Scientist: The target is UPF0102 protein A2103_01785, from Gammaproteobacteria: MNAAGRERKTTYVLGREAEQAAYYFLQEQGLKPAEQNYRSPLGEIDLIMVDCDIYVFVEVRFRDESASVSGIETITATKQRRVIKTALHYLQTNRLLHKVRCRFDVIGVERNHNAFKFRWIKNAFMAK

The starting minibinder is: NGNVFTAEFSLRLIRRIGTPAEVRRAERLLERLRRRGDPEAALRVLLRYLFEVARRARERRRR

In silico complex, binder last:
Amino acid sequence: MNAAGRERKTTYVLGREAEQAAYYFLQEQGLKPAEQNYRSPLGEIDLIMVDCDIYVFVEVRFRDESASVSGIETITATKQRRVIKTALHYLQTNRLLHKVRCRFDVIGVERNHNAFKFRWIKNAFMAK
Amino acid sequence: NGNVFTAEFSLRLIRRIGTPAEVRRAERLLERLRRRGDPEAALRVLLRYLFEVARRARERRRR
């Protein structure tokens, strides 16, 4: 048997590709890019986009084929809180705090053999 | 467009922002990959080329 072990893409590589696909998809939908993979001491945000004058903080959720439920439904209150705090850090650092409106979106990404498919949920959760 | 990202989606974006040479290369690349019957590779390779084309386009505009 001379079949070489095929290198399977790791979950990390597939997640990176999914984020990039979502990034370009959202731009095609009219959003302007601002930042990718923003980090603060309080957490991380996958994509930061701008929709007209609204800052859009986007969580990218990659759907695993082995998962029994949509990844979109698993955004916990704890994760939401971390994303909100990280968004505030971004706005403060960029001198945008209290100057712009913002919202929090989730984009679910599913991969099959020839496409990424998206489920984009605008205003998926709110800062309260 | 219908919430779907394909190799053709990548090509469409390359056509909008790329040079004529980059567009022709992307078209030939997609054709070759489709003849191989490897749609996963077509999706991946065209997405990676889109990254490169987009990076070059940004550099051209920021000067």

Every structure and binding effect we discuss is a computational prediction, not a measurement.

The first candidate is L43G. Binder L43, in helix 3, rests against target R111, A115 and F116. In which direction does binding move?

Colleague: Sharply downward, by prediction. The binder no longer has a reliable placement on the target. Glycine has no side chain and tends to loosen helices, so it probably leaves a gap and unsteadies helix 3.

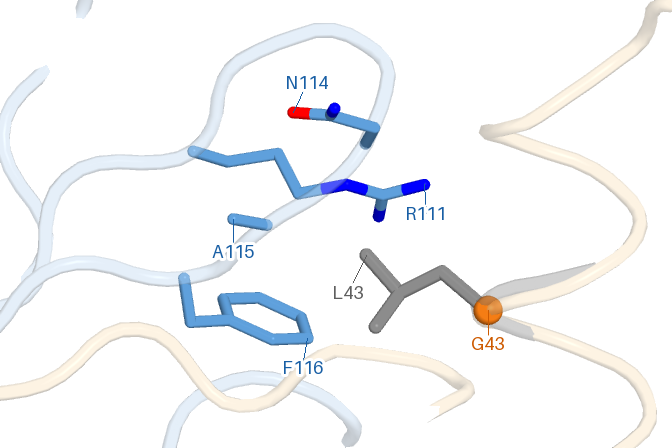
L43G laid onto the earlier pose, with the old side chain gray, the new one orange and target R111, N114, A115 and F116 blue. The close-ups each come from a single predicted structure, whose polar contacts are dashed; only those that persist from model to model count as bonds in the text.

Scientist: Binder R16, in helix 1, forms a salt bridge with target E28. Does R16M undermine what the baseline does well?

Colleague: Yes, it badly undermines predicted binding, and no convincing complex emerges. Methionine cannot pair with the glutamate's charge, which may contribute, though that does not prove the bridge indispensable.

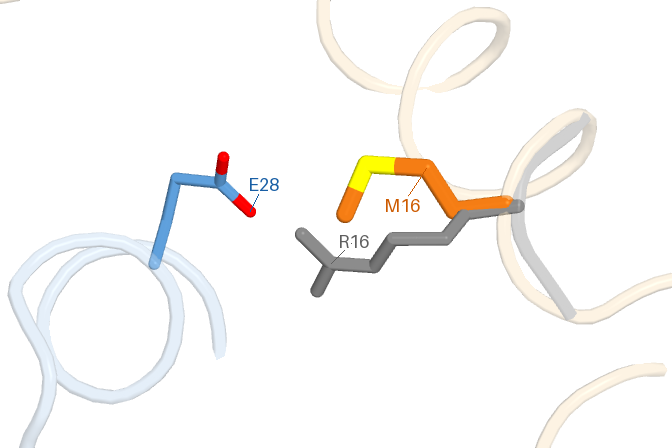
R16M laid onto the earlier pose, beside target E28.

Scientist: Take F5Y/R16F/F51Y. Besides R16, this replaces binder F5, a loop residue against target A21, Y24, F116 and F118, and binder F51, against target Q20 and Y24. Up, down or flat?

Colleague: Flat, as modelled, so the baseline stays. Binder Y5 keeps those neighbours and its backbone hydrogen bond to target F116, while Y51 keeps only target Q20. Binder F16 makes no lasting contact, and E40 loses its salt bridge to target R111. Binder L43 and L47 pick up target N114 and Y24 respectively, which may compensate. In this combination, the bridge to target E28 appears expendable.

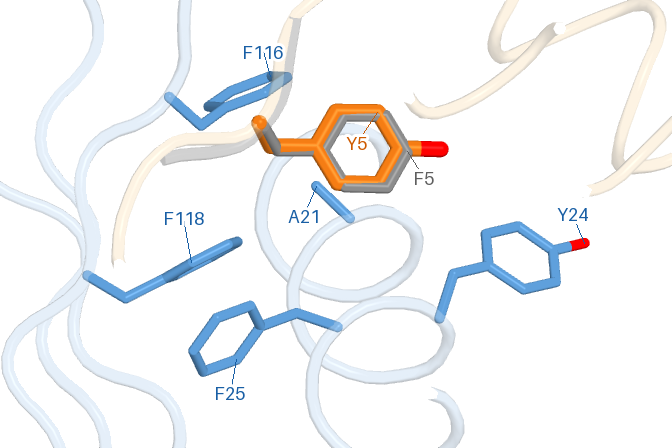
F5Y among target A21, Y24, F25, F116 and F118.

Scientist: Binder A7, in helix 1, only grazes target N114. Does A7K favour or disfavour binding?

Colleague: It strongly disfavours predicted binding, leaving no dependable pose. So faint a contact explains little, though a long, charged lysine may not fit where alanine does.

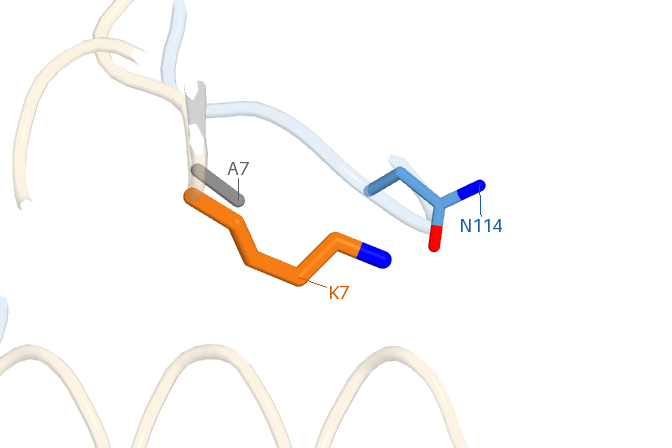
A7K beside target N114.

Scientist: In R16K/R44K/L47Y, the old binder R16 pairs with target E28, while R44 and L47, in helix 3, lean on target E17. Gain, loss or no change?

Colleague: A large predicted loss, with no trustworthy arrangement to inspect. Both lysines preserve the charge, so arginine's reach or tyrosine's bulk may matter, but the effects cannot be separated.

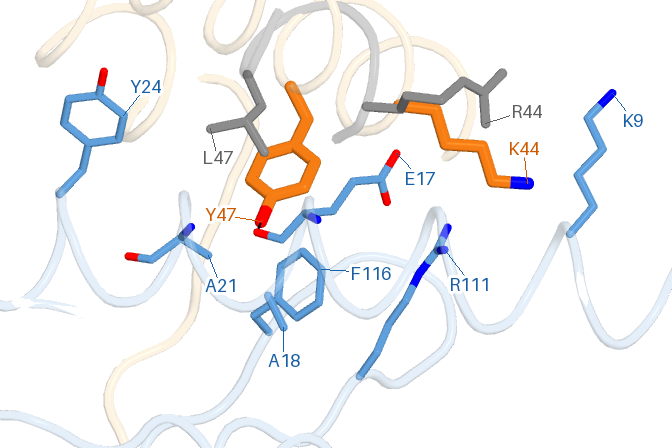
L47Y and R44K with target residues including E17, A21, Y24 and F116.

Scientist: Next is N1R/F9M/L47W. Binder N1 has no stable partner, F9 lies against target E28, and L47 against target E17. Which way does binding go?

Colleague: Downward: computed binding deteriorates greatly, and the binder's position becomes uncertain. Tryptophan might crowd the interface, or methionine might poorly replace the ring in helix 1.

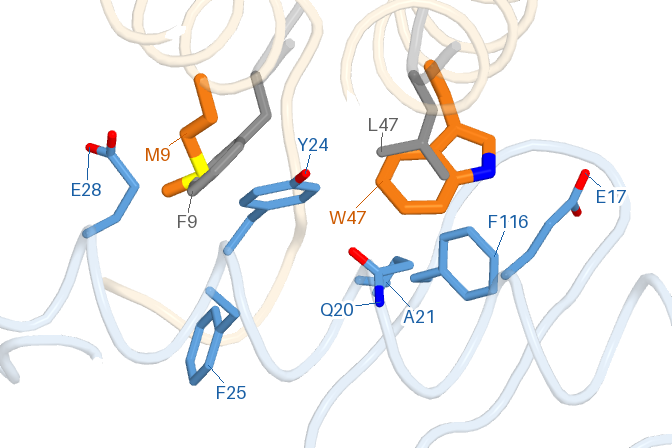
L47W and F9M with target residues including E17, Y24, F25 and E28.

Scientist: R16Y/L43Y/R44W replaces the binder's bridge to target E28, its leucine against target R111, A115 and F116, and its arginine against target E17. Does that undermine the baseline?

Colleague: Yes, severely, in the prediction. No credible docking remains. Fitting two large aromatics side by side on helix 3 may be difficult, and the missing bridge could add to the cost.

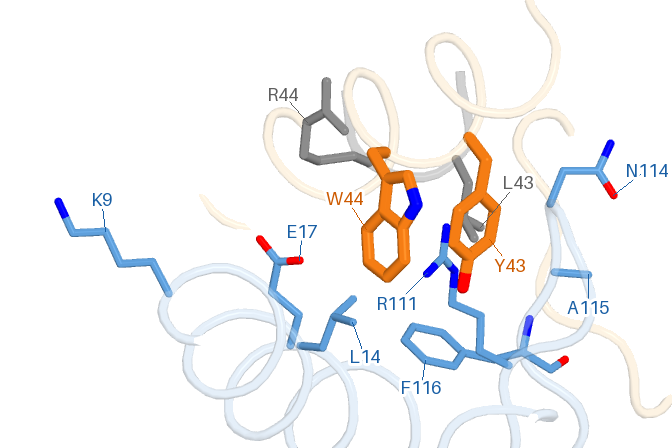
L43Y and R44W with target residues including E17, R111, A115 and F116.

Scientist: Binder A54, in helix 3, touches target Y24. Is A54D up, down or flat?

Colleague: Up, by a large predicted margin, and this becomes the baseline. Binder D54 still touches target Y24 and now hydrogen bonds to it. A carboxylate is a good acceptor for a tyrosine hydroxyl, which probably explains the gain. Nearby, binder F9 comes against that tyrosine as F51 leaves it. Binder L43 also reaches target N114, and R44 sits close to the like charge of target R111.

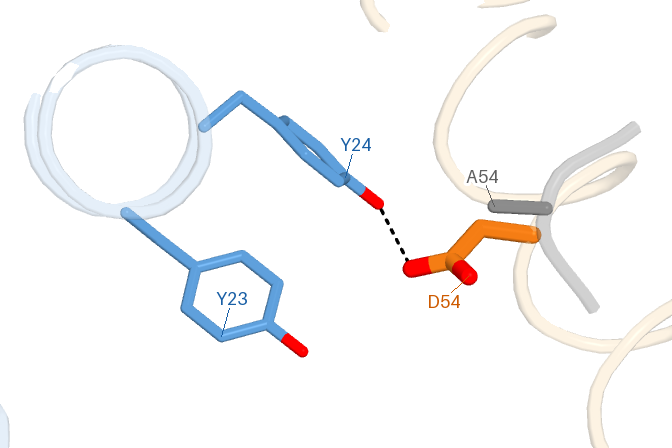
A54D beside target Y23 and Y24.

Scientist: Binder F51 now rests only on target Q20. Does F51N favour or disfavour binding?

Colleague: It favours predicted binding and is carried forward. Binder N51 keeps target Q20 and adds a hydrogen bond to target Y24, although binder E40 loses its bridge to target R111. A small amide seems to suit this polar edge better than a hydrophobic ring.

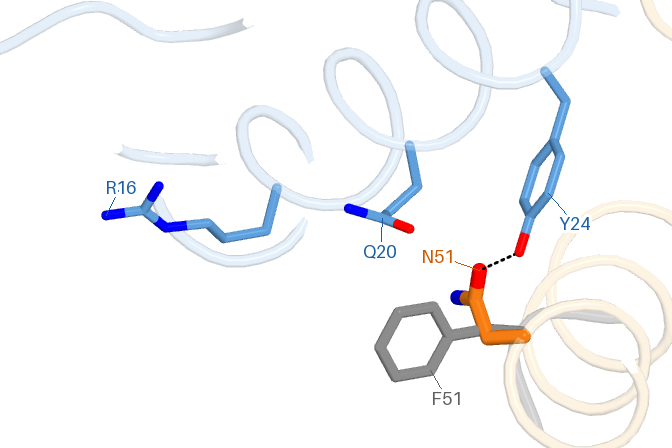
F51N with target R16, Q20 and Y24.

Scientist: Consider L13F/P39E/R63Q. Binder L13 contacts target Y24 and E28, P39 contacts target H113 and N114, and the terminal R63 has no regular partner. Gain, loss or no change?

Colleague: A predicted gain, and all three join the baseline. Binder F13, in helix 1, spans target Y24, Q27 and E28. Binder E39 only brushes the target loop, and Q63 stays free. Binder F9 adds target F25, while F5 loses target Y24. The broader ring at 13 is a plausible cause, but it is not tested alone.

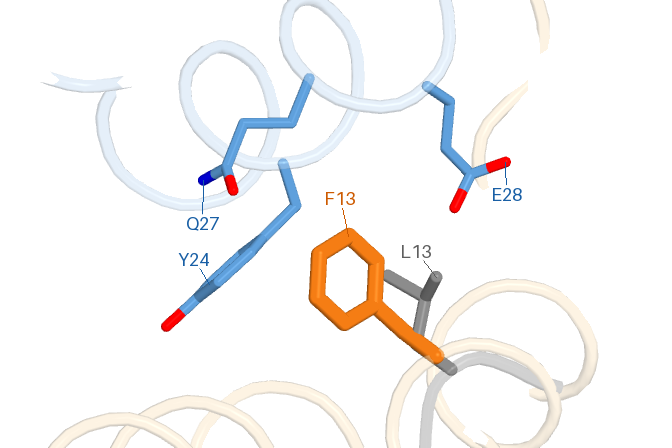
L13F with target Y24, Q27 and E28.

Scientist: Binder R48, in helix 3, makes a salt bridge with target E17. In which direction does R48I take binding?

Colleague: In neither, as computed, so R48 stays. Isoleucine makes no persistent target contact, suggesting that this bridge contributes little, as is common for charge pairs exposed to water.

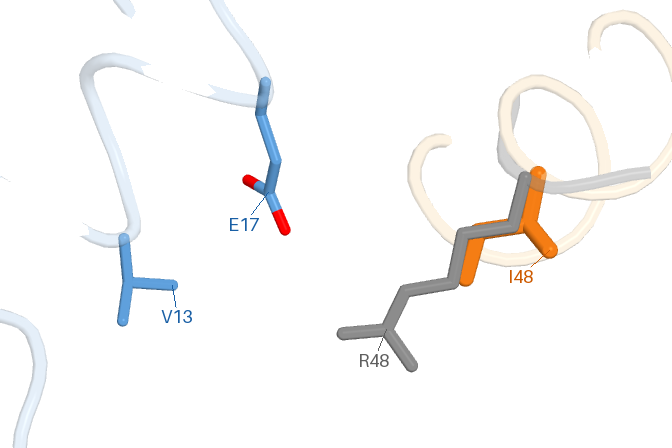
R48I with target V13 and E17.

Scientist: Now F5N/F9M/R16S. Binder F5 sits on target A21, F116 and F118, F9 on target Y24, F25 and E28, and R16 pairs with that glutamate. Does this undermine the baseline?

Colleague: Yes, modelled binding weakens, and the binder docks differently. Its M9 meets target L88, L91, C102, F104 and M126, while N5 and S16 merely skim target V100 and R81. Removing both rings and the charge together probably leaves too little to hold the original site.

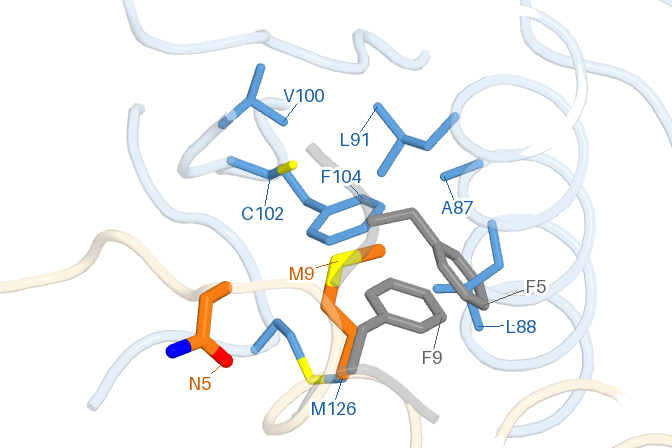
F9M and F5N, with the old binder laid onto the new pose, near target residues including L88, L91, V100 and F104.

Scientist: F9Y/E40D/R44Y alters that same binder F9, plus E40, whose backbone bonds to target H113, and R44, which lies on target E17 near R111. Up, down or flat?

Colleague: Down, in the prediction. Binder Y44 meets target L14, E17 and F116 and hydrogen bonds to target R111. However, binder Y9 loses target Y24, and D40 loses the backbone bond, hardly reaching the loop. Those losses may outweigh the new contacts.

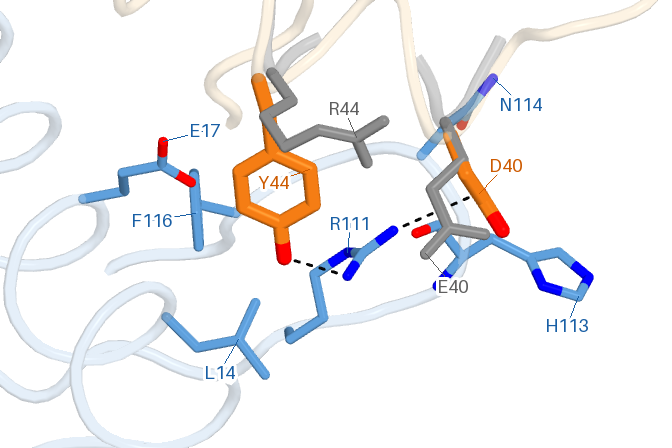
R44Y and E40D with target L14, E17, R111, H113, N114 and F116.

Scientist: Binder N3 shares a backbone hydrogen bond with target F118, while N51 and D54 both bond to target Y24. Does N3F/N51Q/D54N favour or disfavour binding?

Colleague: It is expected to disfavour it. Binder F3 keeps the backbone bond and settles against target F25 and F118. Binder Q51 bonds to target Q20 instead, and both it and N54 touch target Y24 without a hydrogen bond. Binder F13 also slips off target E28. Losing the bonds to the tyrosine is a likely cause, though not isolated.

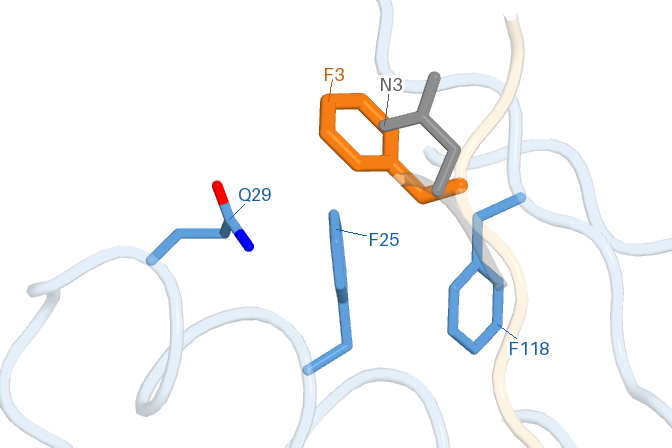
N3F with target F25, Q29 and F118.

Scientist: In R44A/R48M/L50V, both old binder arginines engage target E17, and L50 contacts target Y24. Gain, loss or no change?

Colleague: A predicted loss. Binder V50 still reaches the tyrosine, but A44 scarcely meets the target and M48 has no consistent partner. Since R48I is tolerated, the cost may come from shortening 44 or 50, or from removing both arginines together.

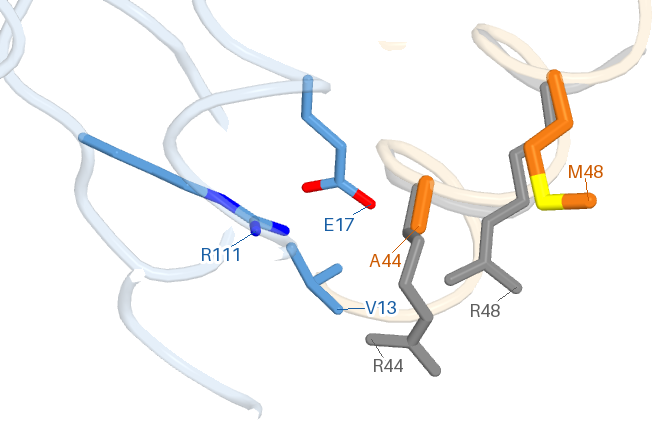
R44A and R48M with target V13, E17 and R111.

Scientist: N3D alters the binder loop residue whose backbone bonds to target F118. Which way does binding move?

Colleague: No clear shift is predicted, and N3 stays. Binder D3 lacks that bond and touches target F25, which binder F9 releases. The bond may be minor, or the new contact may offset it.

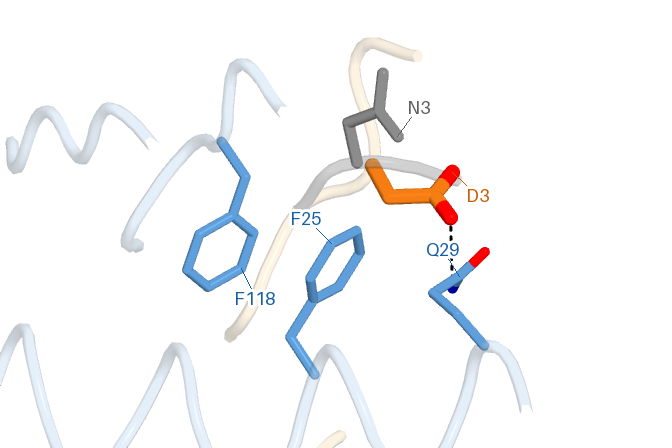
N3D with target F25, Q29 and F118.

Scientist: Binder F13 covers target Y24, Q27 and E28. Does F13N undermine the baseline?

Colleague: Yes, predicted binding falls steeply. Binder N13 hydrogen bonds to target E28, but the ring's packing disappears, along with binder R16's salt bridge and L47's contact with target A21. A large nonpolar side chain here probably helps seat its neighbours too.

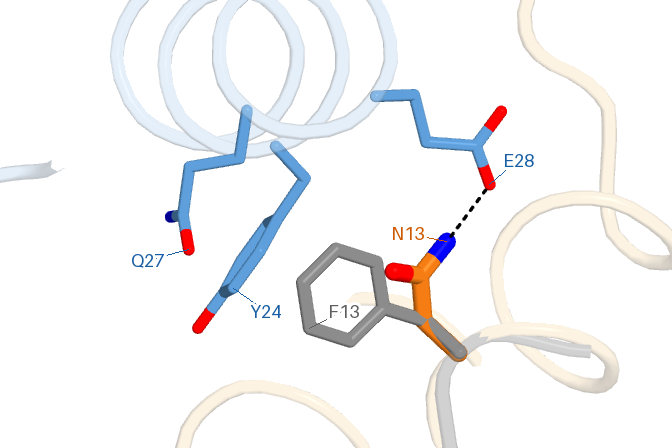
F13N with target Y24, Q27 and E28.

Scientist: Take R16Y/R44V/N51F. Binder R16 bridges to target E28, R44 lies on target E17, and N51 touches target Q20 and bonds to Y24. Up, down or flat?

Colleague: Down, as modelled. Binder Y16 has no steady partner, V44 retains target E17, and F51 retains target Q20 without the hydrogen bond. Binder E40 regains its bridge to target R111 and N3 meets target F25, apparently not enough to compensate. This fits the earlier preference for asparagine at 51, though the other changes may share the cost.

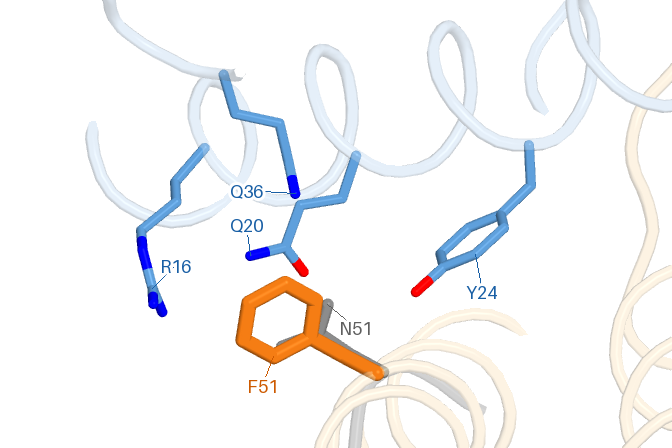
N51F with target R16, Q20, Y24 and Q36.

Scientist: Which design comes out best overall?

Colleague: The one carrying L13F/P39E/F51N/A54D/R63Q, with a confidently modelled interface and far better predicted binding than the start: NGNVFTAEFSLRFIRRIGTPAEVRRAERLLERLRRRGDEEAALRVLLRYLNEVDRRARERRRQ

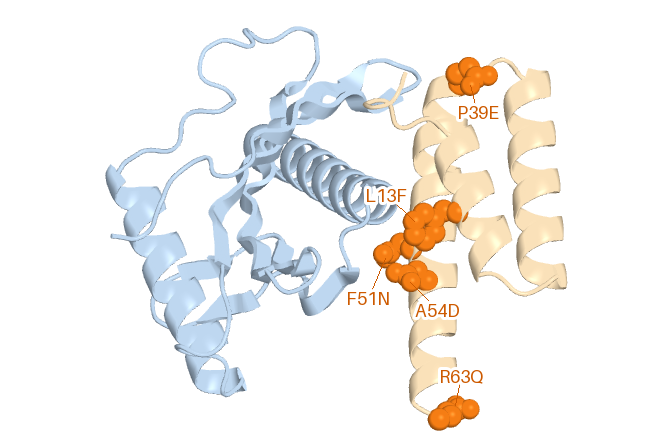
The final complex, with the target pale blue, the binder pale orange and side chains that differ from the start as orange spheres.

Scientist: What does this target want from a binder?

Colleague: The predictions favour surrounding target Y24 with both polar partners and nonpolar packing. The clearest evidence is for aspartate at binder position 54 and asparagine at 51, short side chains that each hydrogen bond to it. The best design also lays F9, F13, L47 and L50 against that tyrosine, while binder F5 and L43 cover the target strand around F116. Backbone bonds from binder N3, F5 and E40 hold the target's strand and loop, and R16 pairs with target E28.

The predictions argue against glycine at binder position 43, asparagine at 13, lysine at 7 and methionine at 16. Large aromatics at 43, 44 or 47 appear only in losing combinations, so they deserve caution without individual blame. Positions 3 and 48 look more forgiving. A new contact is best judged alongside whatever it displaces, especially around target Y24.